The surface this nanobody covers is mostly helical: a patch of aromatic and aliphatic side chains, with loops from near both ends of the chain alongside. It belongs to a winged helix DNA-binding domain-containing protein from Microbacteriaceae.

Target sequence: MTLAPQHPRHRLDDLLQNAVRFSIMAALDRATTLGFREVRDAVEITDSALSKQVSALEAAGYLSVGKSFAGKMPRTSLTMTTEGRSAWRSHLAALREIAGIPD

Starting nanobody: EVQLVESGGGLVKPGGSLRLSCAASGFTFSSLIMAWFRQAPGKEREFVSAIILGVYTFYVDSVKGRFTISRDNAKNSLYLQMNSLRAEDTAVYYCAAVSLSGDESGGPAYWGQGTLVTVSS

Predicted structure:
Amino acid sequence: MTLAPQHPRHRLDDLLQNAVRFSIMAALDRATTLGFREVRDAVEITDSALSKQVSALEAAGYLSVGKSFAGKMPRTSLTMTTEGRSAWRSHLAALREIAGIPD
Amino acid sequence: EVQLVESGGGLVKPGGSLRLSCAASGFTFSSLIMAWFRQAPGKEREFVSAIILGVYTFYVDSVKGRFTISRDNAKNSLYLQMNSLRAEDTAVYYCAAVSLSGDESGGPAYWGQGTLVTVSS
């Protein structure tokens, strides 16, 4: 049987269905690169919870982790990748279709 | 049974403010997009604003910078703060909910009965 066009829910990204991972990507959409603590505070979670979710998103290729220094202080930065931005935009487009939100 | 009940509508002069509330009950908590729509006399219902998972917001261009959508998950309530109101904002405002697990094609599955906002001098 040849399938008709699918309901937009079938285009939802399973990784981004999680509210915490969704919130991380939403923050990075606005700024592209943020420090680990900036994301932690914006998403309102613990260091360990953020680290776990960052690992999942990094494994999927949606963000990358950068190490640098501000003076002598080590800094961890989180950057949305090109692949992550594409996945994010596709996920939002599907949600907008489901909700009836105009472009 | 899902129920959405709007309140906070009324008569206000141009440039004034109103805060609309939508109390939700009977909700399956797991997946929702909450939205405001409005319908002016003689016109089709139009999208105003939506909030996804309490964090990602959308607005129709005509209300950007004037209206703010928010959600209080503990009270299961949706809000629309409307500032700098204009005559063209006169409409019945509807709270709506969209289930991400739904069998429905496009658009919200659940609607309130509406609250009237009249902006007139």

Nothing here is measured in a lab: the structures and the verdict on each swap are all computed. Residues are numbered sequentially along each chain, not by an antibody scheme.

In the starting model, the binder's CDR2 loop gathers around target F22, its CDR3 loop lies against target L95, I98 and A99, and its framework residue F47 meets target I101 and P102. This design is the first lead, and each variant is built on whichever lead is current.

Problem: Imagine a binder that differs from the start only by V98I and L100G. How would its predicted affinity compare?

Solution: It is predicted to be lower, and both swaps are dropped. In CDR3, V98 touches target I98 and A99, while L100 touches target L95 and I98. The variant cannot be placed reliably, so its contacts are unknown and neither swap can be singled out.

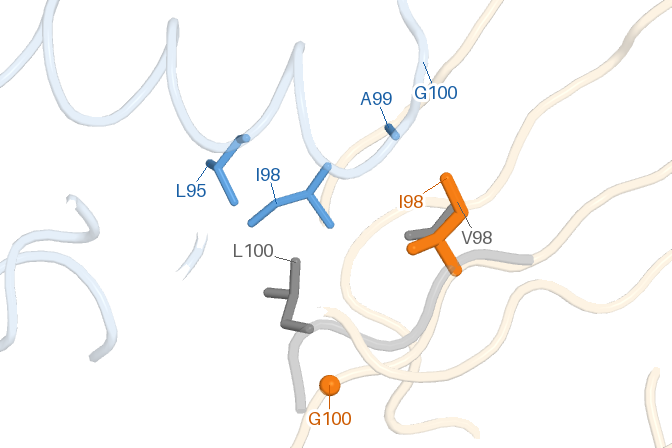
V98I and L100G, laid onto the earlier design's pose near target L95, I98 and A99, with old side chains gray, new ones orange and target residues blue. Here and below, any dashes link polar atoms that lie close in one sampled model; the discussion ignores those that don't recur across predictions.

Problem: What is the predicted effect of G107N on binding?

Solution: Neutral, so glycine stays. This CDR3 position makes a backbone-to-backbone hydrogen bond with target I98 before and after the swap. That bond needs no particular side chain, which may explain the tolerance.

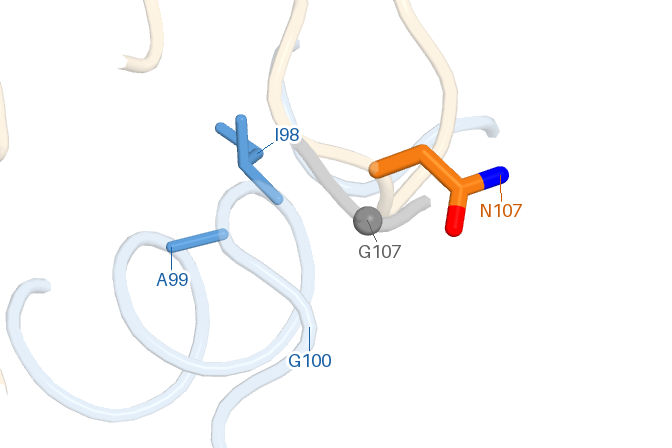
G107N beside target I98, A99 and G100.

Problem: How would you summarise the binding consequence of L53F with L100R?

Solution: Predicted binding is unaltered, and neither is kept. In CDR2, phenylalanine retains leucine's contact with target F22 and adds A19. In CDR3, arginine gives up target L95 and I98 and only grazes Q17. A gain and a loss may be cancelling out.

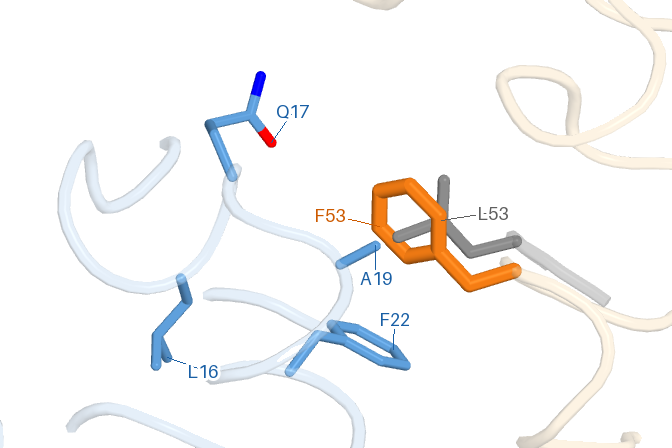
L53F near target Q17, A19 and F22.

Problem: How would you characterise binding after Y56L and D103R?

Solution: Predicted binding improves, and this variant becomes the current lead. In CDR2, leucine keeps tyrosine's contacts with target F22, W88 and L92, a hydrophobic group that suits it, but loses A26 and a hydrogen bond to D29. In CDR3, R103 brushes target H7 where aspartate had no stable partner, and binder L100 lets go of target L95. These contacts do not readily explain the gain, and neither swap can claim it alone.

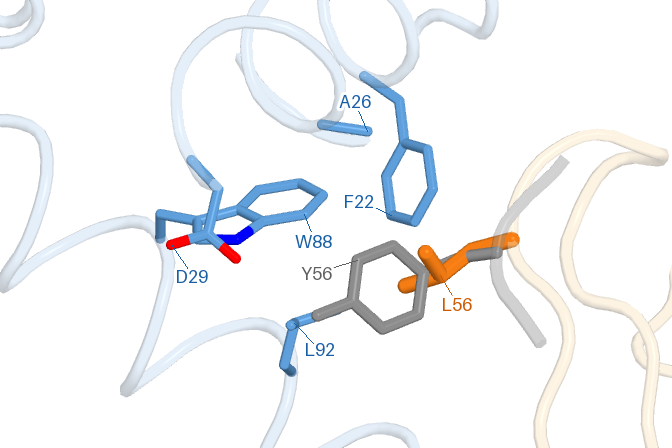
Y56L among target F22, A26, D29, W88 and L92.

Problem: Suppose the current lead changes only by V98F. How would its affinity compare?

Solution: Expected affinity is lower, so valine stays. It rests against target I98 and A99, where a bulky ring might fit poorly, but the variant yields no trustworthy pose in which to check that idea.

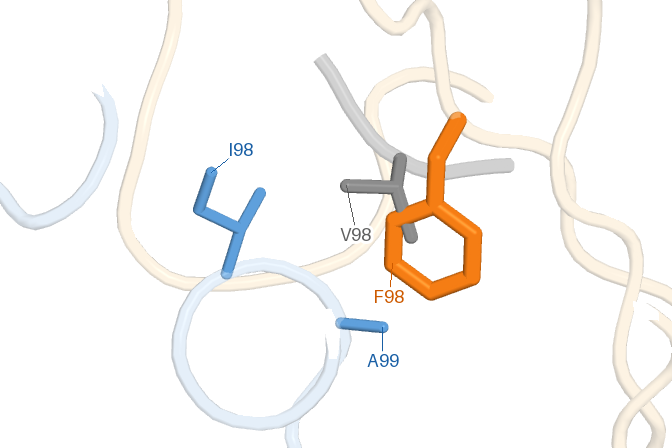
V98F with target I98 and A99.

Problem: What does F58I do to predicted binding?

Solution: Positive, and the swap joins the current lead. Both side chains at this CDR2 position lie against target R96 and I101, so the partners alone do not explain the result. The smaller, branched isoleucine may sit more comfortably there. Elsewhere, binder R103 gains a backbone hydrogen bond to target H7.

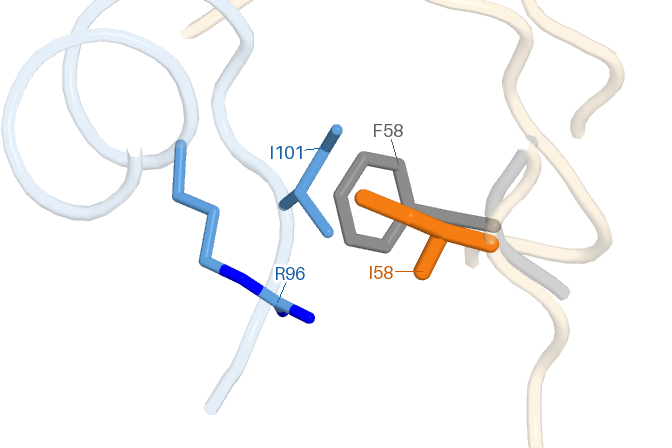
F58I beside target R96 and I101.

Problem: With I58 in the binder, what is the binding consequence of V98F?

Solution: Modelled binding is reduced, and the swap is discarded. Valine touches target I98 and A99, whereas phenylalanine touches only A99. Binder R103 also loses its backbone hydrogen bond to target H7, and both it and E104 form backbone bonds to target R9. The larger ring seems to shift how CDR3 sits.

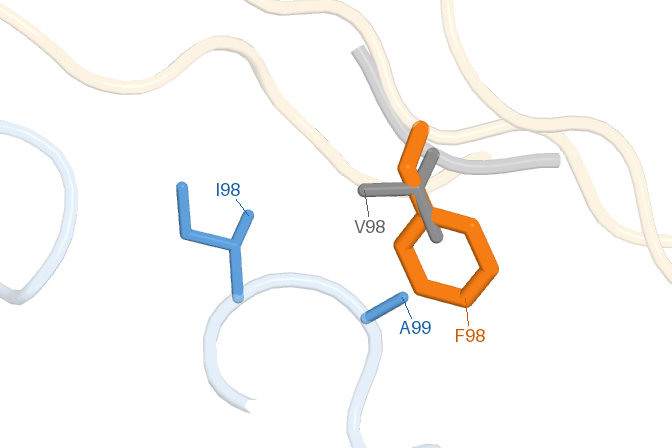
V98F next to target I98 and A99.

Problem: How would you describe the binding outcome of L53M?

Solution: Computed binding improves, and methionine is carried forward. Leucine touches only target F22, while the longer, flexible methionine also reaches A19, and binder S105 picks up target H7. Covering more of this nonpolar spot plausibly helps. Phenylalanine reaches A19 too, without a net gain, but that variant also carries L100R.

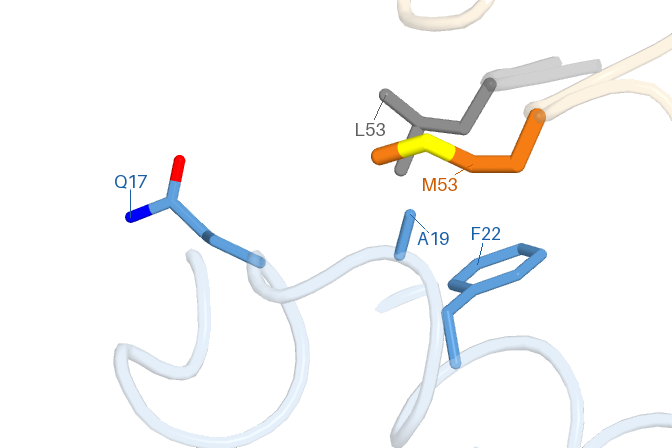
L53M near target Q17, A19 and F22.

Problem: Picture the current lead, now with M53, altered only by V98F. How would its affinity compare?

Solution: Predicted affinity is comparable, and valine is retained. In this lead, valine touches only target A99, and phenylalanine does the same. With no contact to target I98 left to lose here, the swap may cost less than before. An edit's effect can depend on the design around it.

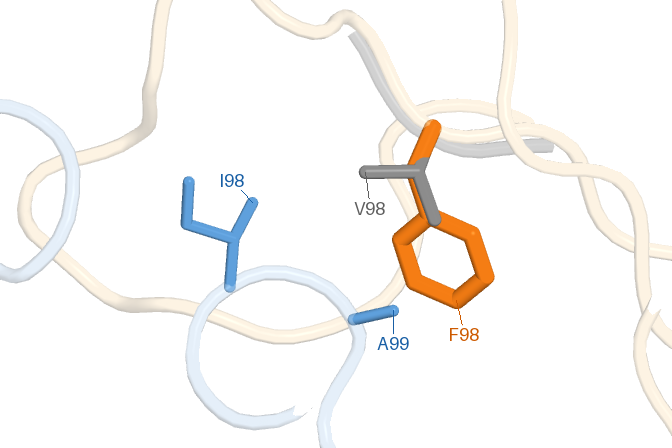
V98F alongside target I98 and A99.

Problem: What is the expected effect of S105R on binding?

Solution: Neutral, so serine remains. This CDR3 serine lies against target H7 and P8. Arginine keeps H7 but trades P8 for a hydrogen bond to the backbone of target Q6, apparently an even exchange.

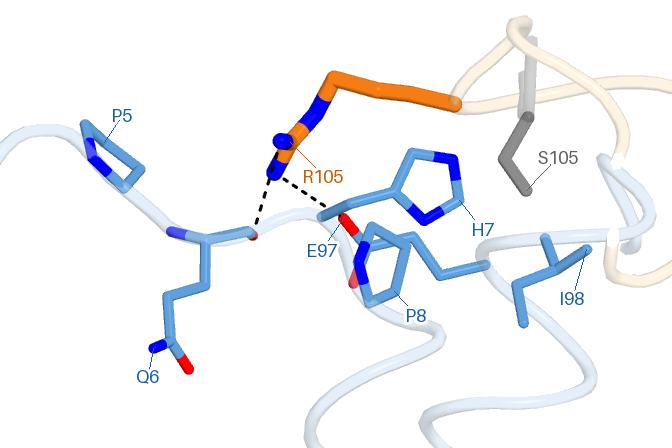
S105R near target Q6, H7 and P8.

Problem: How would you sum up the consequence of P108M for binding?

Solution: Modelled binding is unaltered, and the lead stands. The CDR3 proline only skims target A99, and methionine finds no lasting partner. Binder G107 loses its backbone hydrogen bond with target I98, which suggests that this bond is dispensable here.

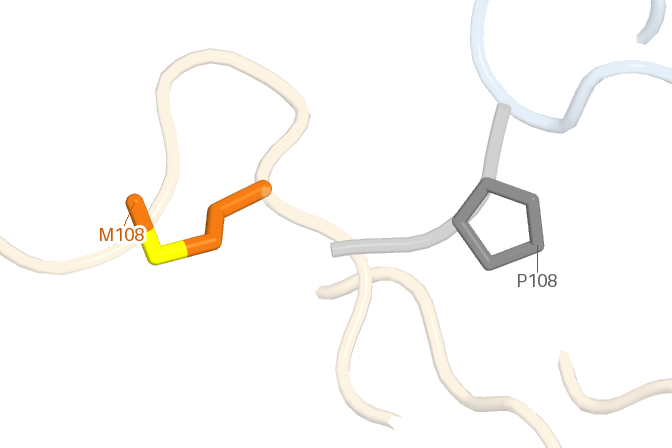
P108M, with the old binder laid onto the new pose and no target residue close enough to draw.

Problem: How would you characterise binding with G102S?

Solution: It is predicted to be unchanged, so the swap is set aside. Glycine at this CDR3 position has no consistent contact, while serine makes a backbone hydrogen bond to target H7. Binder V98 regains target I98, but binder S105 loses target H7, perhaps offsetting the gains.

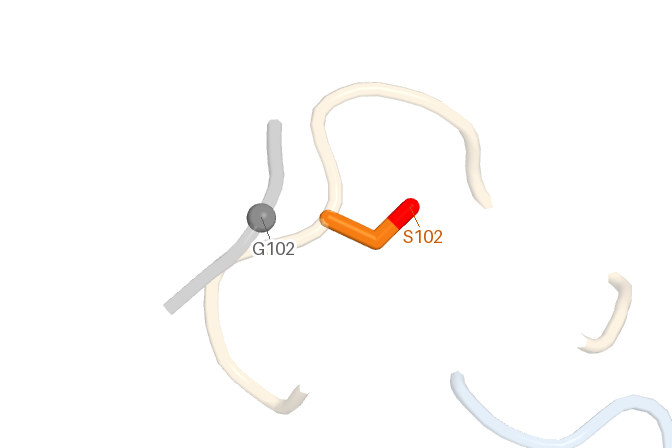
G102S, with no target residue close enough to draw.

Problem: Imagine G102L as the only change to the current lead. How would affinity compare?

Solution: Computed affinity is about the same, and leucine is not adopted. Unlike glycine, it lightly touches target H7 and R9, polar partners with little obvious use for a greasy side chain. Binder V98 regains target I98, and binder G106 forms a backbone-to-backbone hydrogen bond with target E97, without evident benefit.

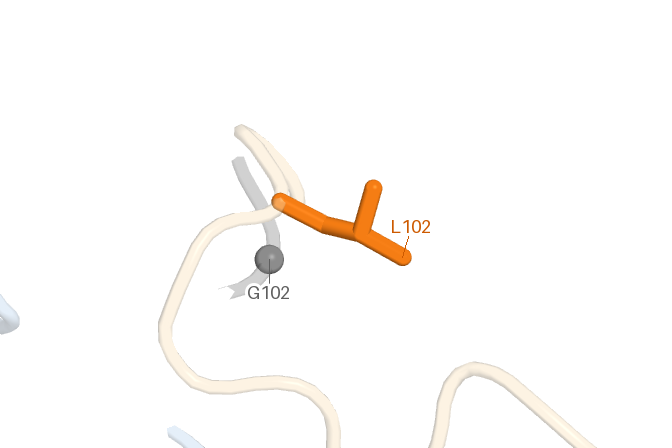
G102L, with no target residue near enough to show.

Problem: What is the predicted effect of G102Q on binding?

Solution: Positive, and glutamine enters the current lead. Where glycine has no regular partner, Q102 makes a backbone hydrogen bond to target H7 and leans on target I98. The bond between binder G106 and target E97 appears as well. The serine and leucine variants each have one of these bonds, so the benefit may come from having both, from glutamine's reach to target I98, or from all of these together.

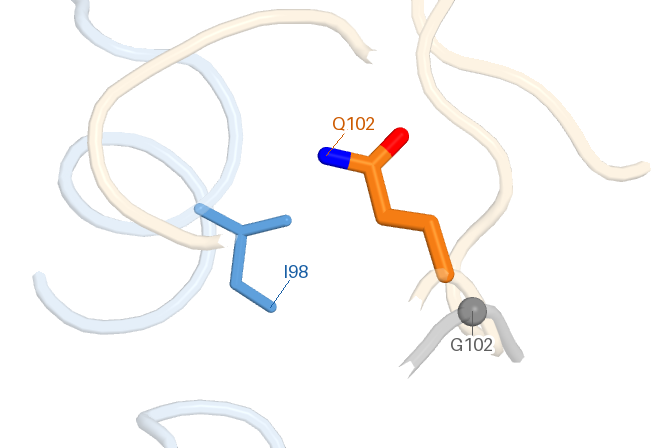
G102Q beside target I98.

Problem: How would you summarise the binding consequence of L56G?

Solution: Predicted binding is greatly reduced, so leucine stays. It nestles against target F22 and L92, and glycine, having no side chain, loses both. The likely cost is an uncovered hydrophobic patch, perhaps with a floppier CDR2 as well.

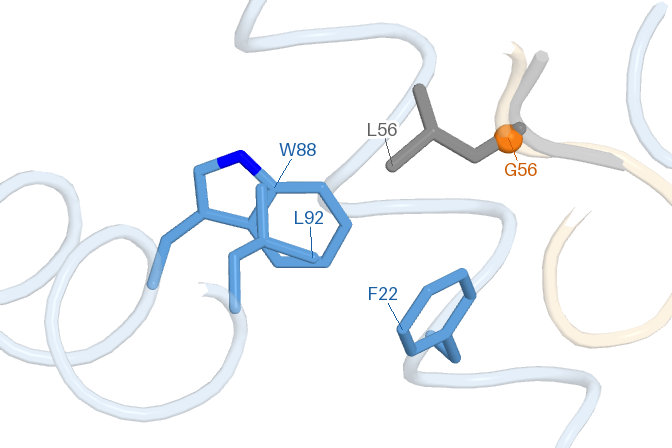
L56G near target F22, W88 and L92.

Problem: How would you describe the binding outcome of L56F?

Solution: Expected binding is unchanged, and the lead keeps leucine. Phenylalanine holds on to target F22 and L92 and adds W88, while binder I52 gains target L95. The site seems to need a substantial hydrophobic side chain, with no clear reward for going beyond leucine.

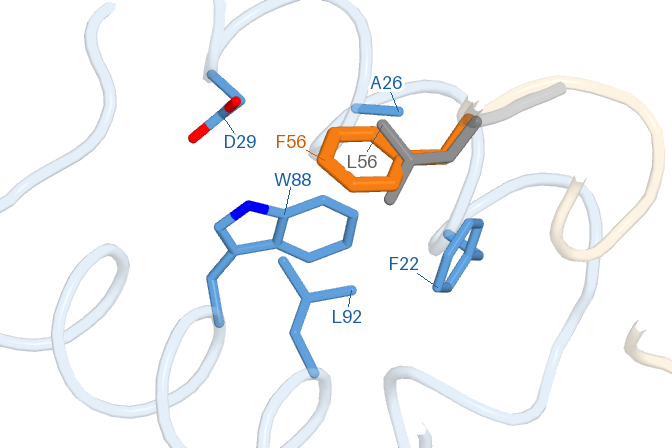
L56F among target F22, A26, D29, W88 and L92.

Problem: Suppose a variant differs from the current lead by M53L and I58A. How would its affinity compare?

Solution: Predicted affinity is far lower, and both swaps are rejected. Leucine at 53 keeps target F22 but loses A19. Alanine at 58 loses target R96 and scarcely reaches I101, and binder L56 slips off target F22. CDR2 thus loosens in several places. M53L undoes an earlier gain and probably contributes, but the damage cannot be divided between the two.

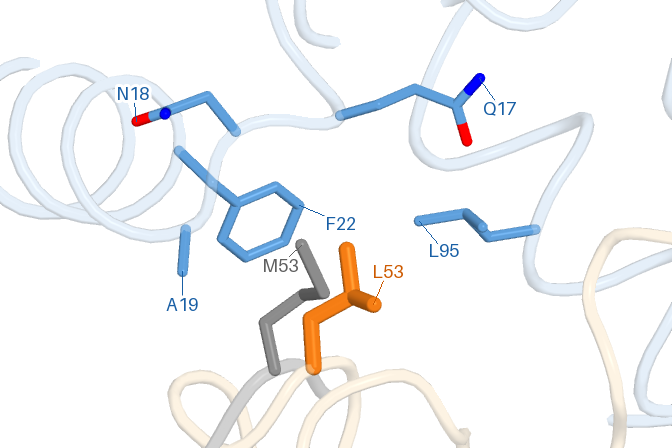
M53L near target A19, F22 and L95.

Problem: What is the modelled effect of V55Q on binding?

Solution: Negative, so valine remains. This CDR2 valine touches target F22 and S23. Glutamine stays against S23 and hydrogen bonds to it, but loses F22. The new polar bond, which must compete with water, apparently does not repay the lost hydrophobic contact.

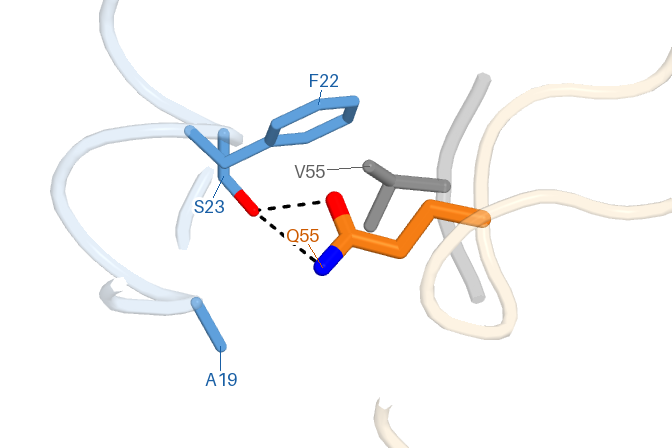
V55Q beside target A19, F22 and S23.

The best design overall carries L53M, Y56L, F58I, G102Q and D103R. It is predicted to bind far better than the start, though the modelled interface is only moderately certain.

Final nanobody: EVQLVESGGGLVKPGGSLRLSCAASGFTFSSLIMAWFRQAPGKEREFVSAIIMGVLTIYVDSVKGRFTISRDNAKNSLYLQMNSLRAEDTAVYYCAAVSLSQRESGGPAYWGQGTLVTVSS

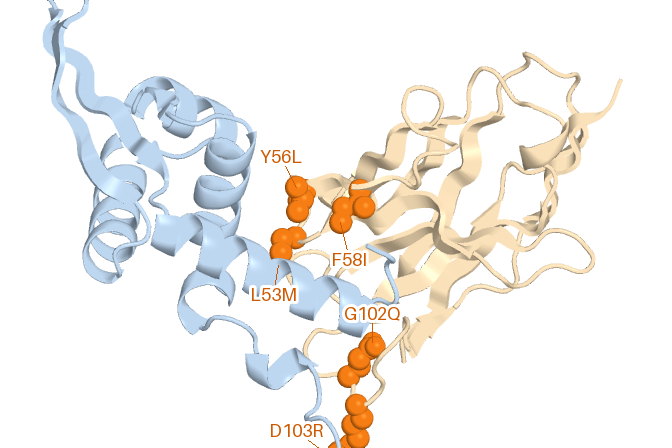
The whole final complex, with the target pale blue, the binder pale orange and side chains that differ from the start as orange spheres.

For this target, the predictions favor a hydrophobic CDR2 wrapped around target F22. Binder I52, M53, V55 and L56 all meet that ring, with methionine extending to target A19 and leucine to target L92. Position 56 does about equally well with leucine or phenylalanine, while position 58 prefers isoleucine to phenylalanine against target R96 and I101. Binder I33 and F47 add nonpolar contacts near the target's C-terminal end, though no swap tests them.

In CDR3, the predictions favor a compact valine at 98 and glutamine at 102, within a loop that makes backbone hydrogen bonds to target H7, E97 and I98. Binder positions 105, 107 and 108 tolerate the swaps tried without benefiting. The changes to avoid are stripping the side chain from 56, shortening 53 and 58 together, and trading the hydrophobic contact at 55 for a polar one. A bulky ring at 98 is neutral at best.